Nanobody mutations against an L7Ae-family protein

The target is a ribosomal protein L7Ae/L30e/S12e/Gadd45 domain-containing protein from Eubacteriales, or possibly one domain of it: MKNPKIDAYIGFAARSRNCLGGFTGVEGAIKSKKAKLVIGDVLLKENTREKLQRMCQMHGVPIIYLEEPGSAAGKHNNLCLAILDHGLAQAIRKAYEAQGVKHDGKDR

The starting binder is a 125-residue nanobody: QVQLQESGGGLVQAGGSLRLSCAASGGTFSNYSMGWFRQAPGKEREFVAASGWSGGSTYYADSVRGRFTISRDNAKNTVYLEMNSLKPEDTAVYYCAATPYDSRDYSNEEKYSFWGQGTQVTVSS

The predicted pose of the binder on its target:
């Protein structure tokens, strides 16, 4: 499900040079501790998803998954992004939590 | 990295209450979703409850819904499990766990990177 508020924050991050796209750029941002939030596309292939998740776990970087995040950043072919600004990352995380999360367990 | 320490376990009569705490040190606590899991003797470890980064999103296993409440205090780097109306079936070692992502797999223990050593909860008849 698309969230216009999150898409707007991602677009702003891209326009303000606070967004990197593509696996290599995101990997570098995680390892250099510049990534404040990683956003994966729900369509990421399992192997790439697992590698991204492990890097985020190792470096303590929060990660979420969205539909077409690259499109929101003007990076249509990119399946993962790194948000480099703490404030924008916090705004995205807050909006993500507010929209709720689909569960394989009980809600609330 | 992040280290987790559970406390508050013990022996309690059926129908009683306990509050478990899990203190986190190292890392940035607010970057982690937190979960509680439990393992009874001779059984596989199972999901109990999870909390997103802020505590605004909470999730529960069917067996504890309405009886257990997960909460967190990011200023104190602590997550809690309030357990009410305890049953002998709740007897288990309770584990605190952490992961840097907020996903639909919060009940899947393989998604959690860091684990405490567990605290024993025993509910007597």
């Amino acid at each position: 499900m698309k969230n216009p508020k999150i898409d707007a924050y991602i677009g702003f991050a891209a326009r303000s040079r606070n967004c990197l796209g593509g696996f290599t750029g995101v990997e570098g941002a995680i390892k250099s501790k510049k990534a404040k939030l990683v956003i994966g596309d729900v369509l990421l292939k399992e192997n790439t998803r697992e590698k991204l998740q492990r890097m985020c776990q190792m470096h303590g970087v929060p990660i979420i998954y969205l539909e077409e995040p690259g499109s929101a950043a003007g990076k249509h072919n990119n399946l993962c992004l790194a948000i480099l600004d703490h404030g924008l990352a916090q705004a995205i995380r807050k909006a993500y939590e507010a929209q709720g999360v689909k569960h394989d367990g009980k809600d609330r | 990295q992040v280290q987790l320490q559970e406390s508050g376990g013990g022996l309690v009569q059926a129908g009683g209450s306990l509050r478990l705490s899990c203190a986190a040190s190292g890392g940035t606590f607010s970057n982690y979703s937190m979960g509680w899991f439990r393992q009874a003797p001779g059984k596989e470890r199972e999901f109990v409850a999870a909390s997103g980064w802020s505590g605004g999103s909470t999730y529960y296993a069917d067996s504890v819904r309405g009886r257990f409440t997960i909460s967190r205090d990011n200023a104190k780097n602590t997550v809690y499990l309030e357990m009410n109306s305890l049953k002998p079936e709740d007897t288990a070692v309770y584990y605190c766990a952490a992961t840097p992502y907020d996903s639909r797999d919060y009940s899947n223990e393989e998604k959690y990177s860091f684990w405490g050593q567990g605290t024993q909860v025993t509910v007597s008849s």

The site spans the target's helix bearing Arg49, Gln53 and Gln57, the loop and strand from Gly60 to Tyr65, and another helix and loop from Arg93 onward. Numbering is sequential along each chain and follows no antibody scheme. Nothing here has been measured: all structures and effects on binding are a model's predictions.

1. In what direction, if any, would the binder mutation Tyr32→Arg move predicted binding? Sharply downward. This CDR1 tyrosine only grazes target Gly60, yet with arginine the binder cannot be placed reliably. So slight a contact does not explain the loss.

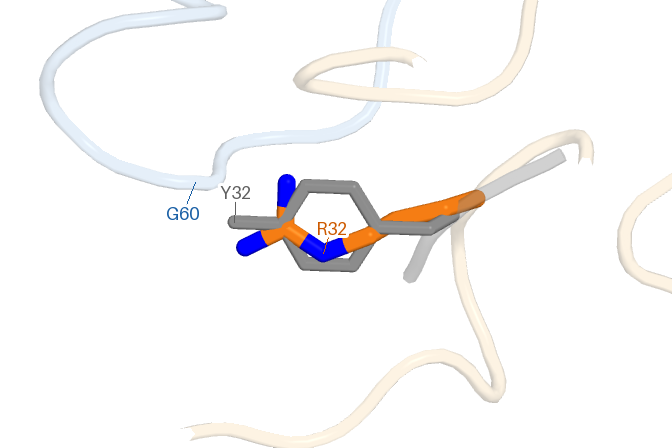
Tyr32→Arg overlaid on the earlier pose near target Gly60, with the old side chain gray, the new one orange and the target blue. Only one of the repeated predictions is pictured each time, with dashes for its possible hydrogen bonds; the text goes by what most predictions agree on, which may be fewer bonds.

2. Is Trp53→Arg a predicted upgrade or downgrade? A large downgrade. In CDR2, tryptophan rests against target Pro62, Ile64 and Arg93, and its backbone hydrogen-bonds to Glu97. Arginine yields no dependable pose, plausibly because it replaces a broad ring with a positive charge beside the target's own arginine.

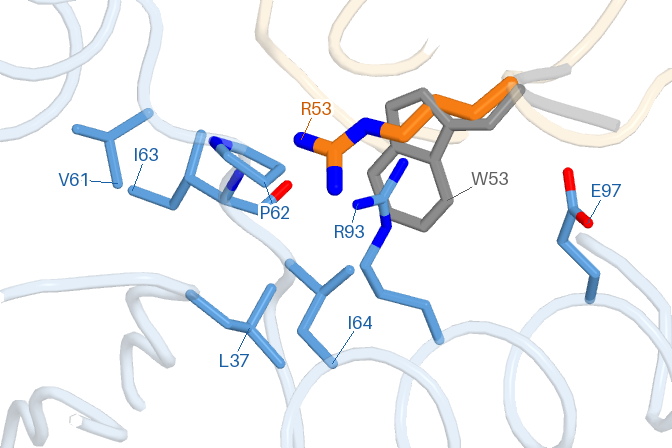
Trp53→Arg overlaid on the earlier pose, with target Pro62, Ile64, Arg93 and Glu97.

3. What does Tyr101→Phe do to modelled binding strength? It leaves it about the same. Either ring at this CDR3 position lies against target Gln53 and Ile63, suggesting that the hydroxyl is dispensable. Binder Ser57 gains a hydrogen bond to the backbone of target Glu97, but the starting design remains the current lead.

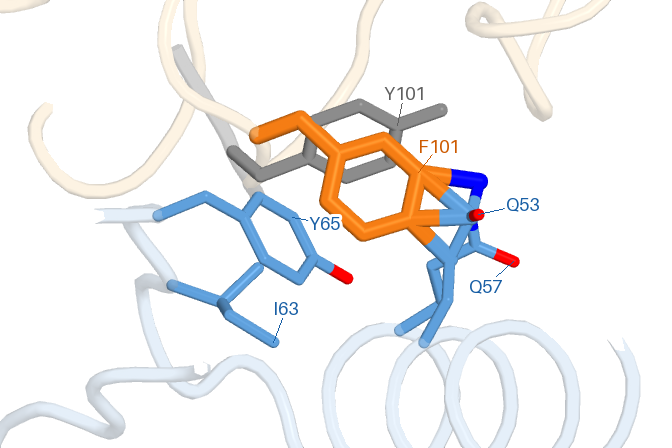
Tyr101→Phe with target Gln53, Gln57, Ile63 and Tyr65.

4. Does Pro100→Ser reduce predicted affinity? No, it raises it. Proline in CDR3 leans on target Gln57 and shares a backbone hydrogen bond with Ile63. Serine keeps that bond and adds others to target Gln57 and the Val61 backbone, probably helped by having the hydroxyl and backbone NH that proline lacks. Binder Thr99 and Phe114 also engage target Gln57. This variant becomes the current lead.

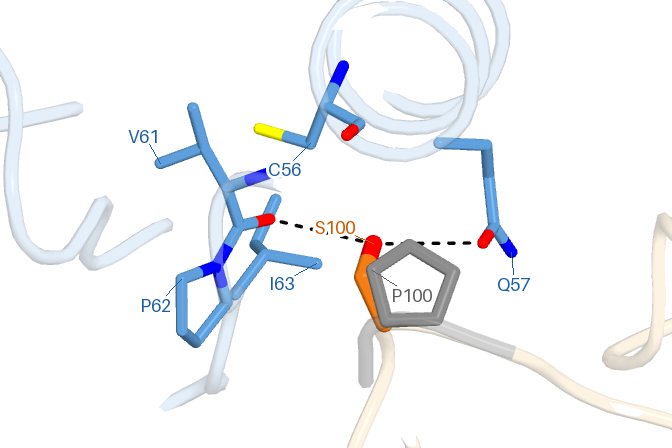
Pro100→Ser with target Gln57, Val61 and Ile63.

5. Do Gly55→Tyr, Arg104→Tyr and Phe114→Trp together help or harm computed binding? They harm it badly. Beforehand, Gly55 in CDR2 has no steady partner, while in CDR3 Arg104 touches target Lys102 and Phe114 touches target Gln57. Afterward, no trustworthy pose emerges. The new rings may be hard to accommodate, but no single mutation can be blamed.

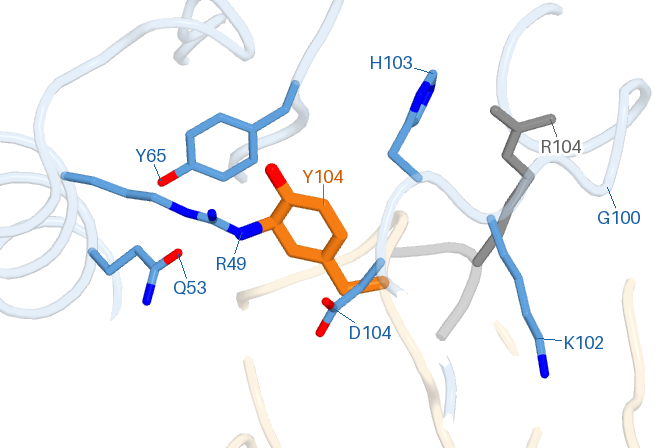
Arg104→Tyr with target residues including Tyr65, Gly100 and Lys102.

6. Is Ser100→Arg predicted to be better, worse or a tie? Far worse. Serine hydrogen-bonds to target Gln57, Val61 and Ile63, whereas arginine leaves the binder's placement uncertain. A spot so close to the target backbone probably lacks room for a long, charged side chain.

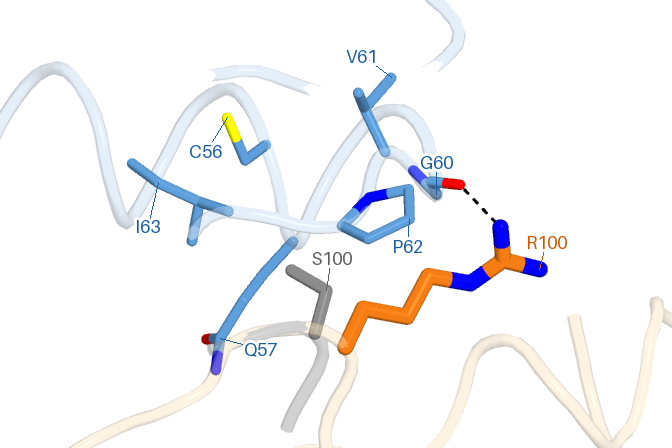
Ser100→Arg with target Gln57, Gly60, Val61 and Ile63.

7. Which way, if any, would Gly56→Arg move modelled binding? Downward. This CDR2 glycine has no lasting contact, and arginine merely brushes target Glu97, Ala98 and Val101, forming no salt bridge. Meanwhile binder Arg104 loses target Lys102, so the added bulk seems to disturb more than it supplies.

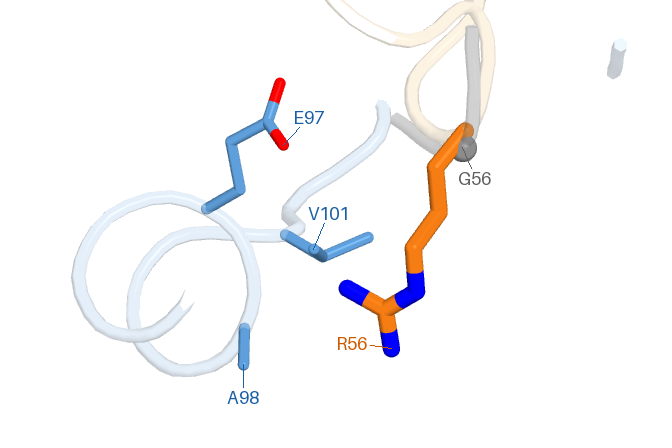
Gly56→Arg with target Glu97, Ala98 and Val101.

8. For predicted binding, is Asp102→Leu an upgrade or a downgrade? A large upgrade. The CDR3 aspartate sits near target Glu97, negative beside negative. Leucine keeps the backbone bond to target Ile63, drops one to Tyr96 and settles against Pro62 and Arg93. Relief of repulsion and added nonpolar contact may both contribute. Binder Trp53 trades target Pro62 and Ile64 for Lys94, and both its side chain and binder Ser57 hydrogen-bond to target Glu97. Leu102 joins Ser100 in the current lead.

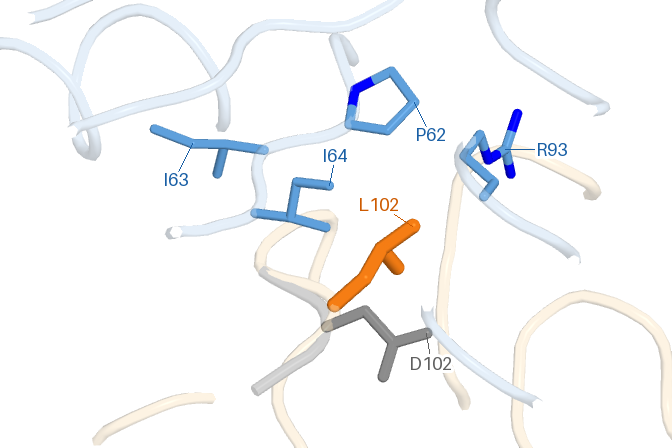
Asp102→Leu with target Pro62, Ile63, Ile64 and Arg93.

9. What is the impact of Tyr101→Glu on computed binding strength? Essentially none, so the current lead stands. Glutamate exchanges tyrosine's hydrogen bond to target Arg49 for one to Gln53, and still lies along Gln53, Ile63 and Tyr65. This surface apparently does not require an aromatic ring.

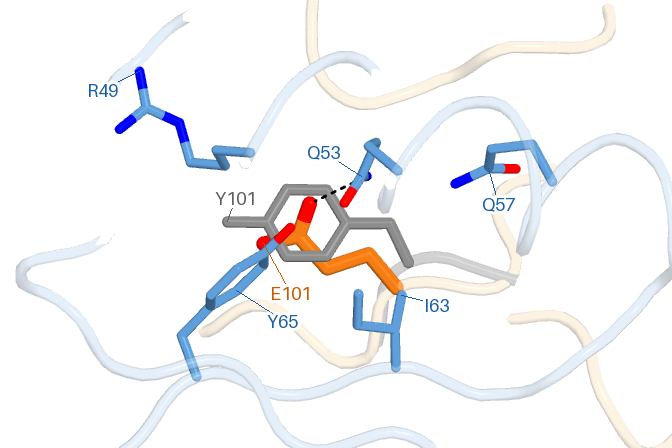
Tyr101→Glu with target Arg49, Gln53, Ile63 and Tyr65.

10. Does Ser30→Thr reduce expected affinity? No, it leaves it roughly as is, and serine stays. Either residue in this CDR1 position hydrogen-bonds to target Arg93 through its backbone, which may be why an extra methyl group matters little.

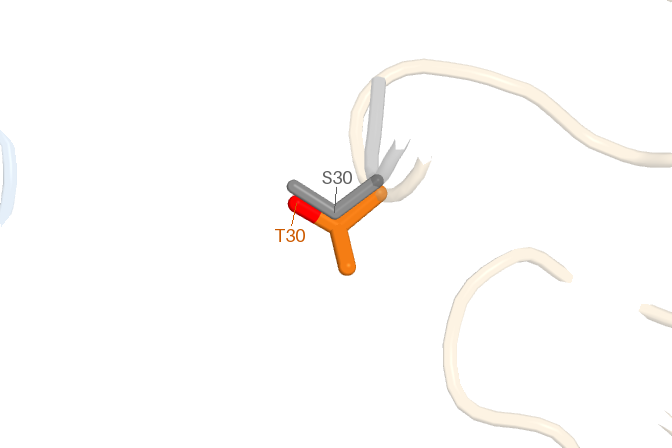
Ser30→Thr, with no target residue close enough to be drawn.

11. Put plainly, does Leu102→Ala help or harm predicted binding? It harms it greatly. Alanine retains the backbone bond to target Ile63 and picks up Tyr96, but gives up Pro62 and Arg93. Binder Trp53 returns to target Pro62, and its side chain and binder Ser57 lose their bonds to target Glu97. Since alanine is also uncharged, leucine's advantage probably involves its nonpolar bulk and goes beyond removing an acid.

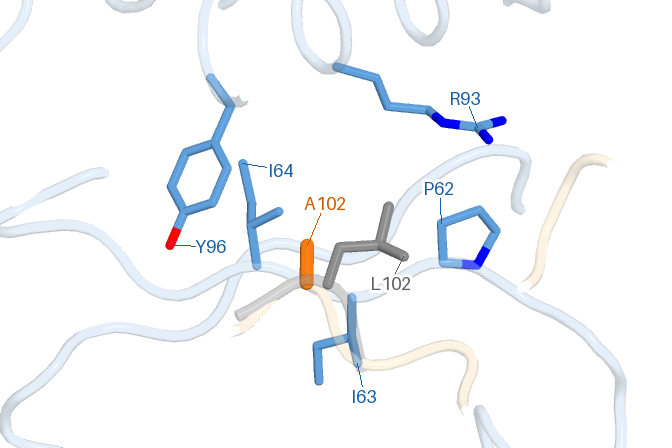
Leu102→Ala with target Pro62, Ile63, Arg93 and Tyr96.

12. Which fits the prediction for Tyr32→Thr: better, worse or tie? Worse, by a wide margin. Tyrosine skims target Gln57 and Gly60, while threonine holds no steady contact. The binder shifts, its Trp53 changes partners and its Tyr101 loses the bond to target Arg49. With arginine also costly here, the ring may support the binding loops.

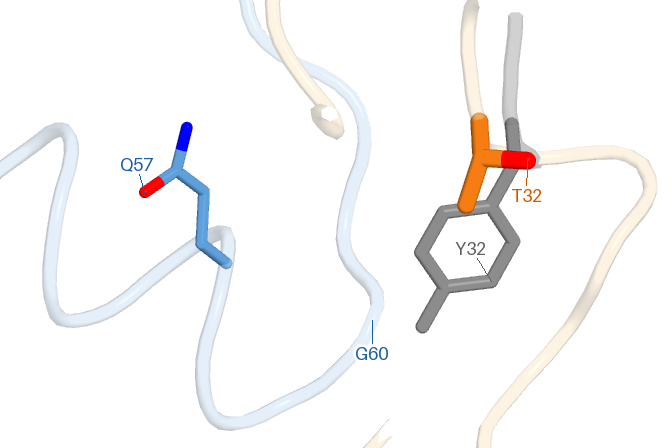
Tyr32→Thr with target Gln57 and Gly60.

13. Where, if anywhere, would Thr58→Gly move computed binding? Steeply downward. This CDR2 threonine lightly touches target Asp107 and Arg108; glycine keeps neither contact. The pose changes, and binder Ser57 and the Trp53 side chain lose their bonds to target Glu97. Glycine may loosen CDR2, since its own lost contacts seem too faint to explain the drop.

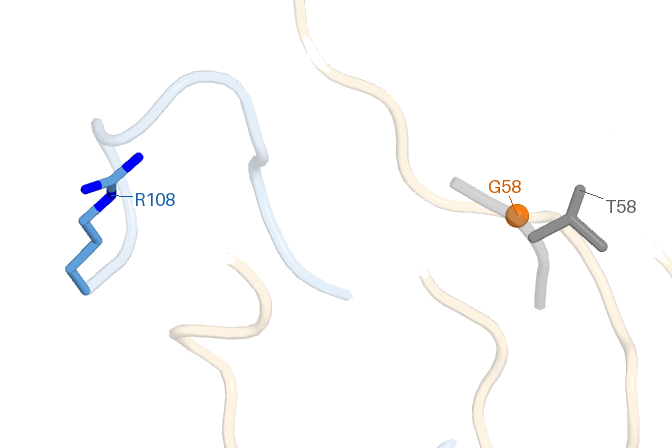
Thr58→Gly with target Arg108.

14. Are Ser100→Thr, Tyr101→Glu and Arg104→Lys together a predicted upgrade or downgrade? An upgrade. Threonine keeps serine's bonds to target Val61 and Ile63, loses those to Gln57 and nestles against Gly60 and Val61. Glutamate again bonds to target Gln53 in place of Arg49. Arginine's contact with target Gly100 gives way to lysine's faint one with Val101. The binder shifts, returning its Trp53 to target Pro62 and Ile64. Tyr101→Glu alone is neutral and the others are not isolated, so the credit belongs to the set, which enters the current lead.

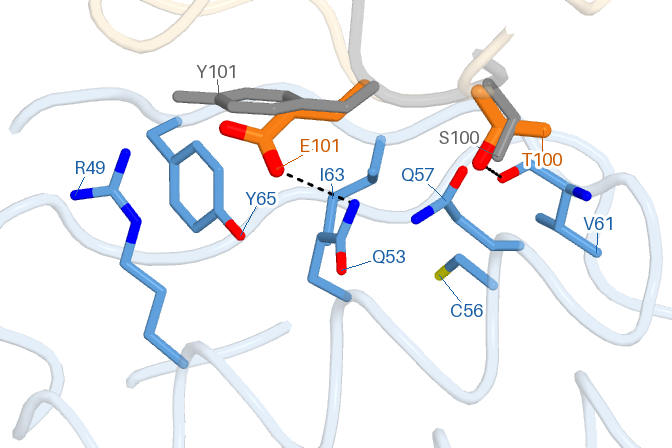
Ser100→Thr and Tyr101→Glu with target Arg49, Gln53, Gln57, Val61, Ile63 and Tyr65.

15. How does Asp105→Gly affect modelled binding strength? Hardly at all, and aspartate stays. Glycine removes a CDR3 salt bridge to target Arg49, and binder Ser103 parts from target Tyr65. The contacts do not explain the tie, although salt bridges often yield little once the cost of shedding water is paid.

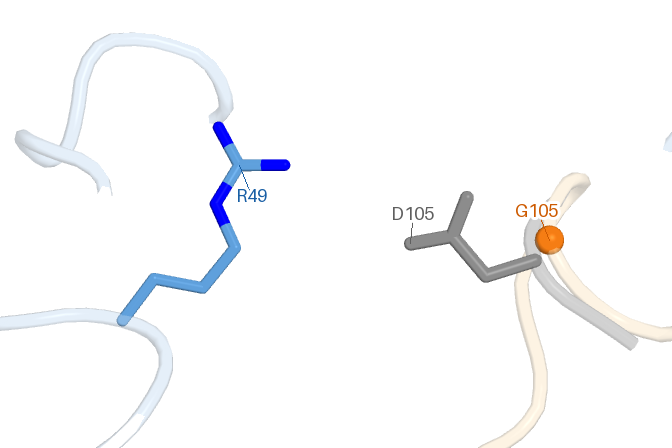
Asp105→Gly with target Arg49.

16. Does Ser113→Asn lower predicted affinity? No, it stays about level, and the current lead is unchanged. Asparagine in CDR3 still touches target Gln57 but lacks serine's hydrogen bonds to it, and binder Lys111 loses its bond there too. Binder Thr100 gains bonds to that same glutamine, perhaps compensating.

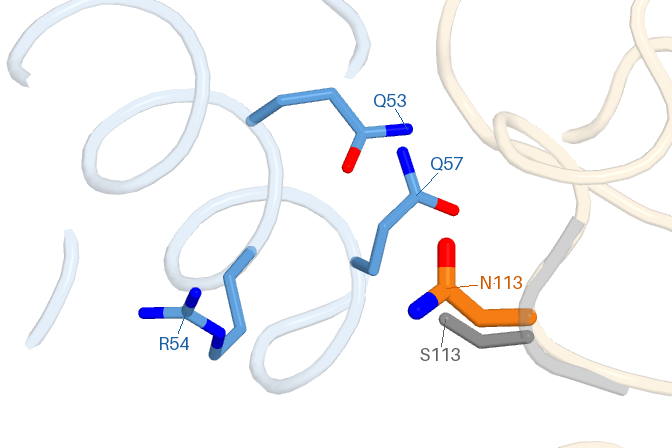
Ser113→Asn with target Gln53, Arg54 and Gln57.

17. Does Gly55→Lys help or harm expected binding? It harms it. Glycine just reaches target Glu97, yet lysine finds no steady partner despite its opposite charge. The binder moves, its Thr99, Leu102 and Ser103 losing links to target Gln53, Tyr96 and Tyr65, respectively, while its framework Arg65 gains target Lys106. The CDR2 loop may need glycine's backbone freedom, which would also fit the result in trial 5.

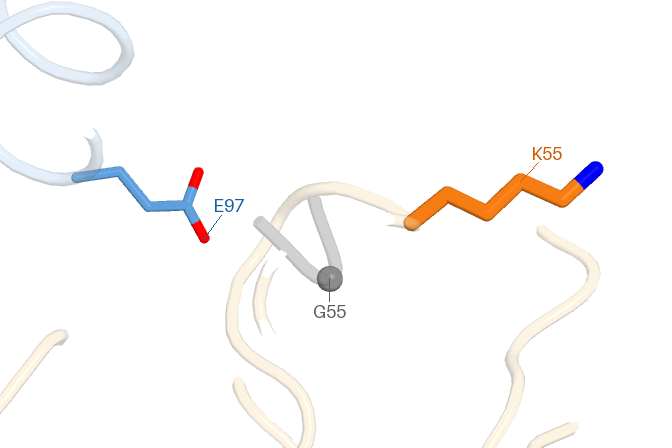
Gly55→Lys with target Glu97.

The best design comes from trial 14 and carries Pro100→Thr, Tyr101→Glu, Asp102→Leu and Arg104→Lys. It is predicted to bind far better than the start, with a confidently modelled interface.

Its sequence is: QVQLQESGGGLVQAGGSLRLSCAASGGTFSNYSMGWFRQAPGKEREFVAASGWSGGSTYYADSVRGRFTISRDNAKNTVYLEMNSLKPEDTAVYYCAATTELSKDYSNEEKYSFWGQGTQVTVSS

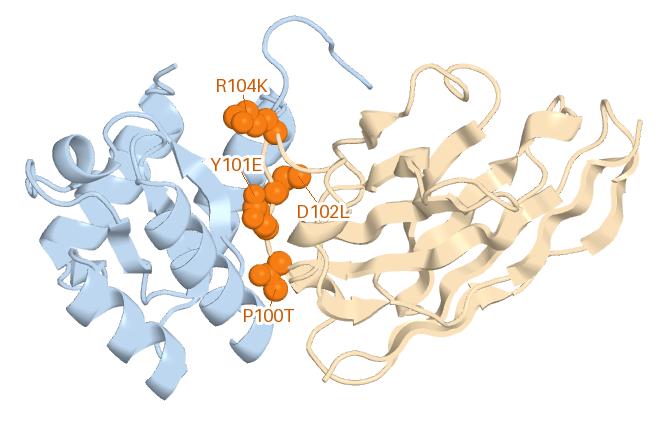
The final complex, with the target pale blue, the binder pale orange and side chains that differ from the start as orange spheres.

What, then, does this target want? The predictions favor a CDR3 whose residues 100 and 102 pair their backbones with target Ile63. Binder position 100 does best with a small hydroxyl-bearing side chain that reaches the backbone of target Val61. Position 102 prefers nonpolar leucine, which in the final pose lies against target Tyr96, Glu97 and Val101. Around these, the predictions favor keeping binder Trp53 against target Pro62, Ile64 and Arg93. Binder position 101 accepts an aromatic ring or glutamate, and positions 30, 105 and 113 tolerate the mutations tried.

The predictions disfavor arginine at binder positions 53 and 100, and aspartate or alanine at 102. They also caution against treating lightly contacting residues as free to change: binder Tyr32, Gly55, Gly56 and Thr58 scarcely meet the target, yet every variant that replaces one is predicted to bind less well.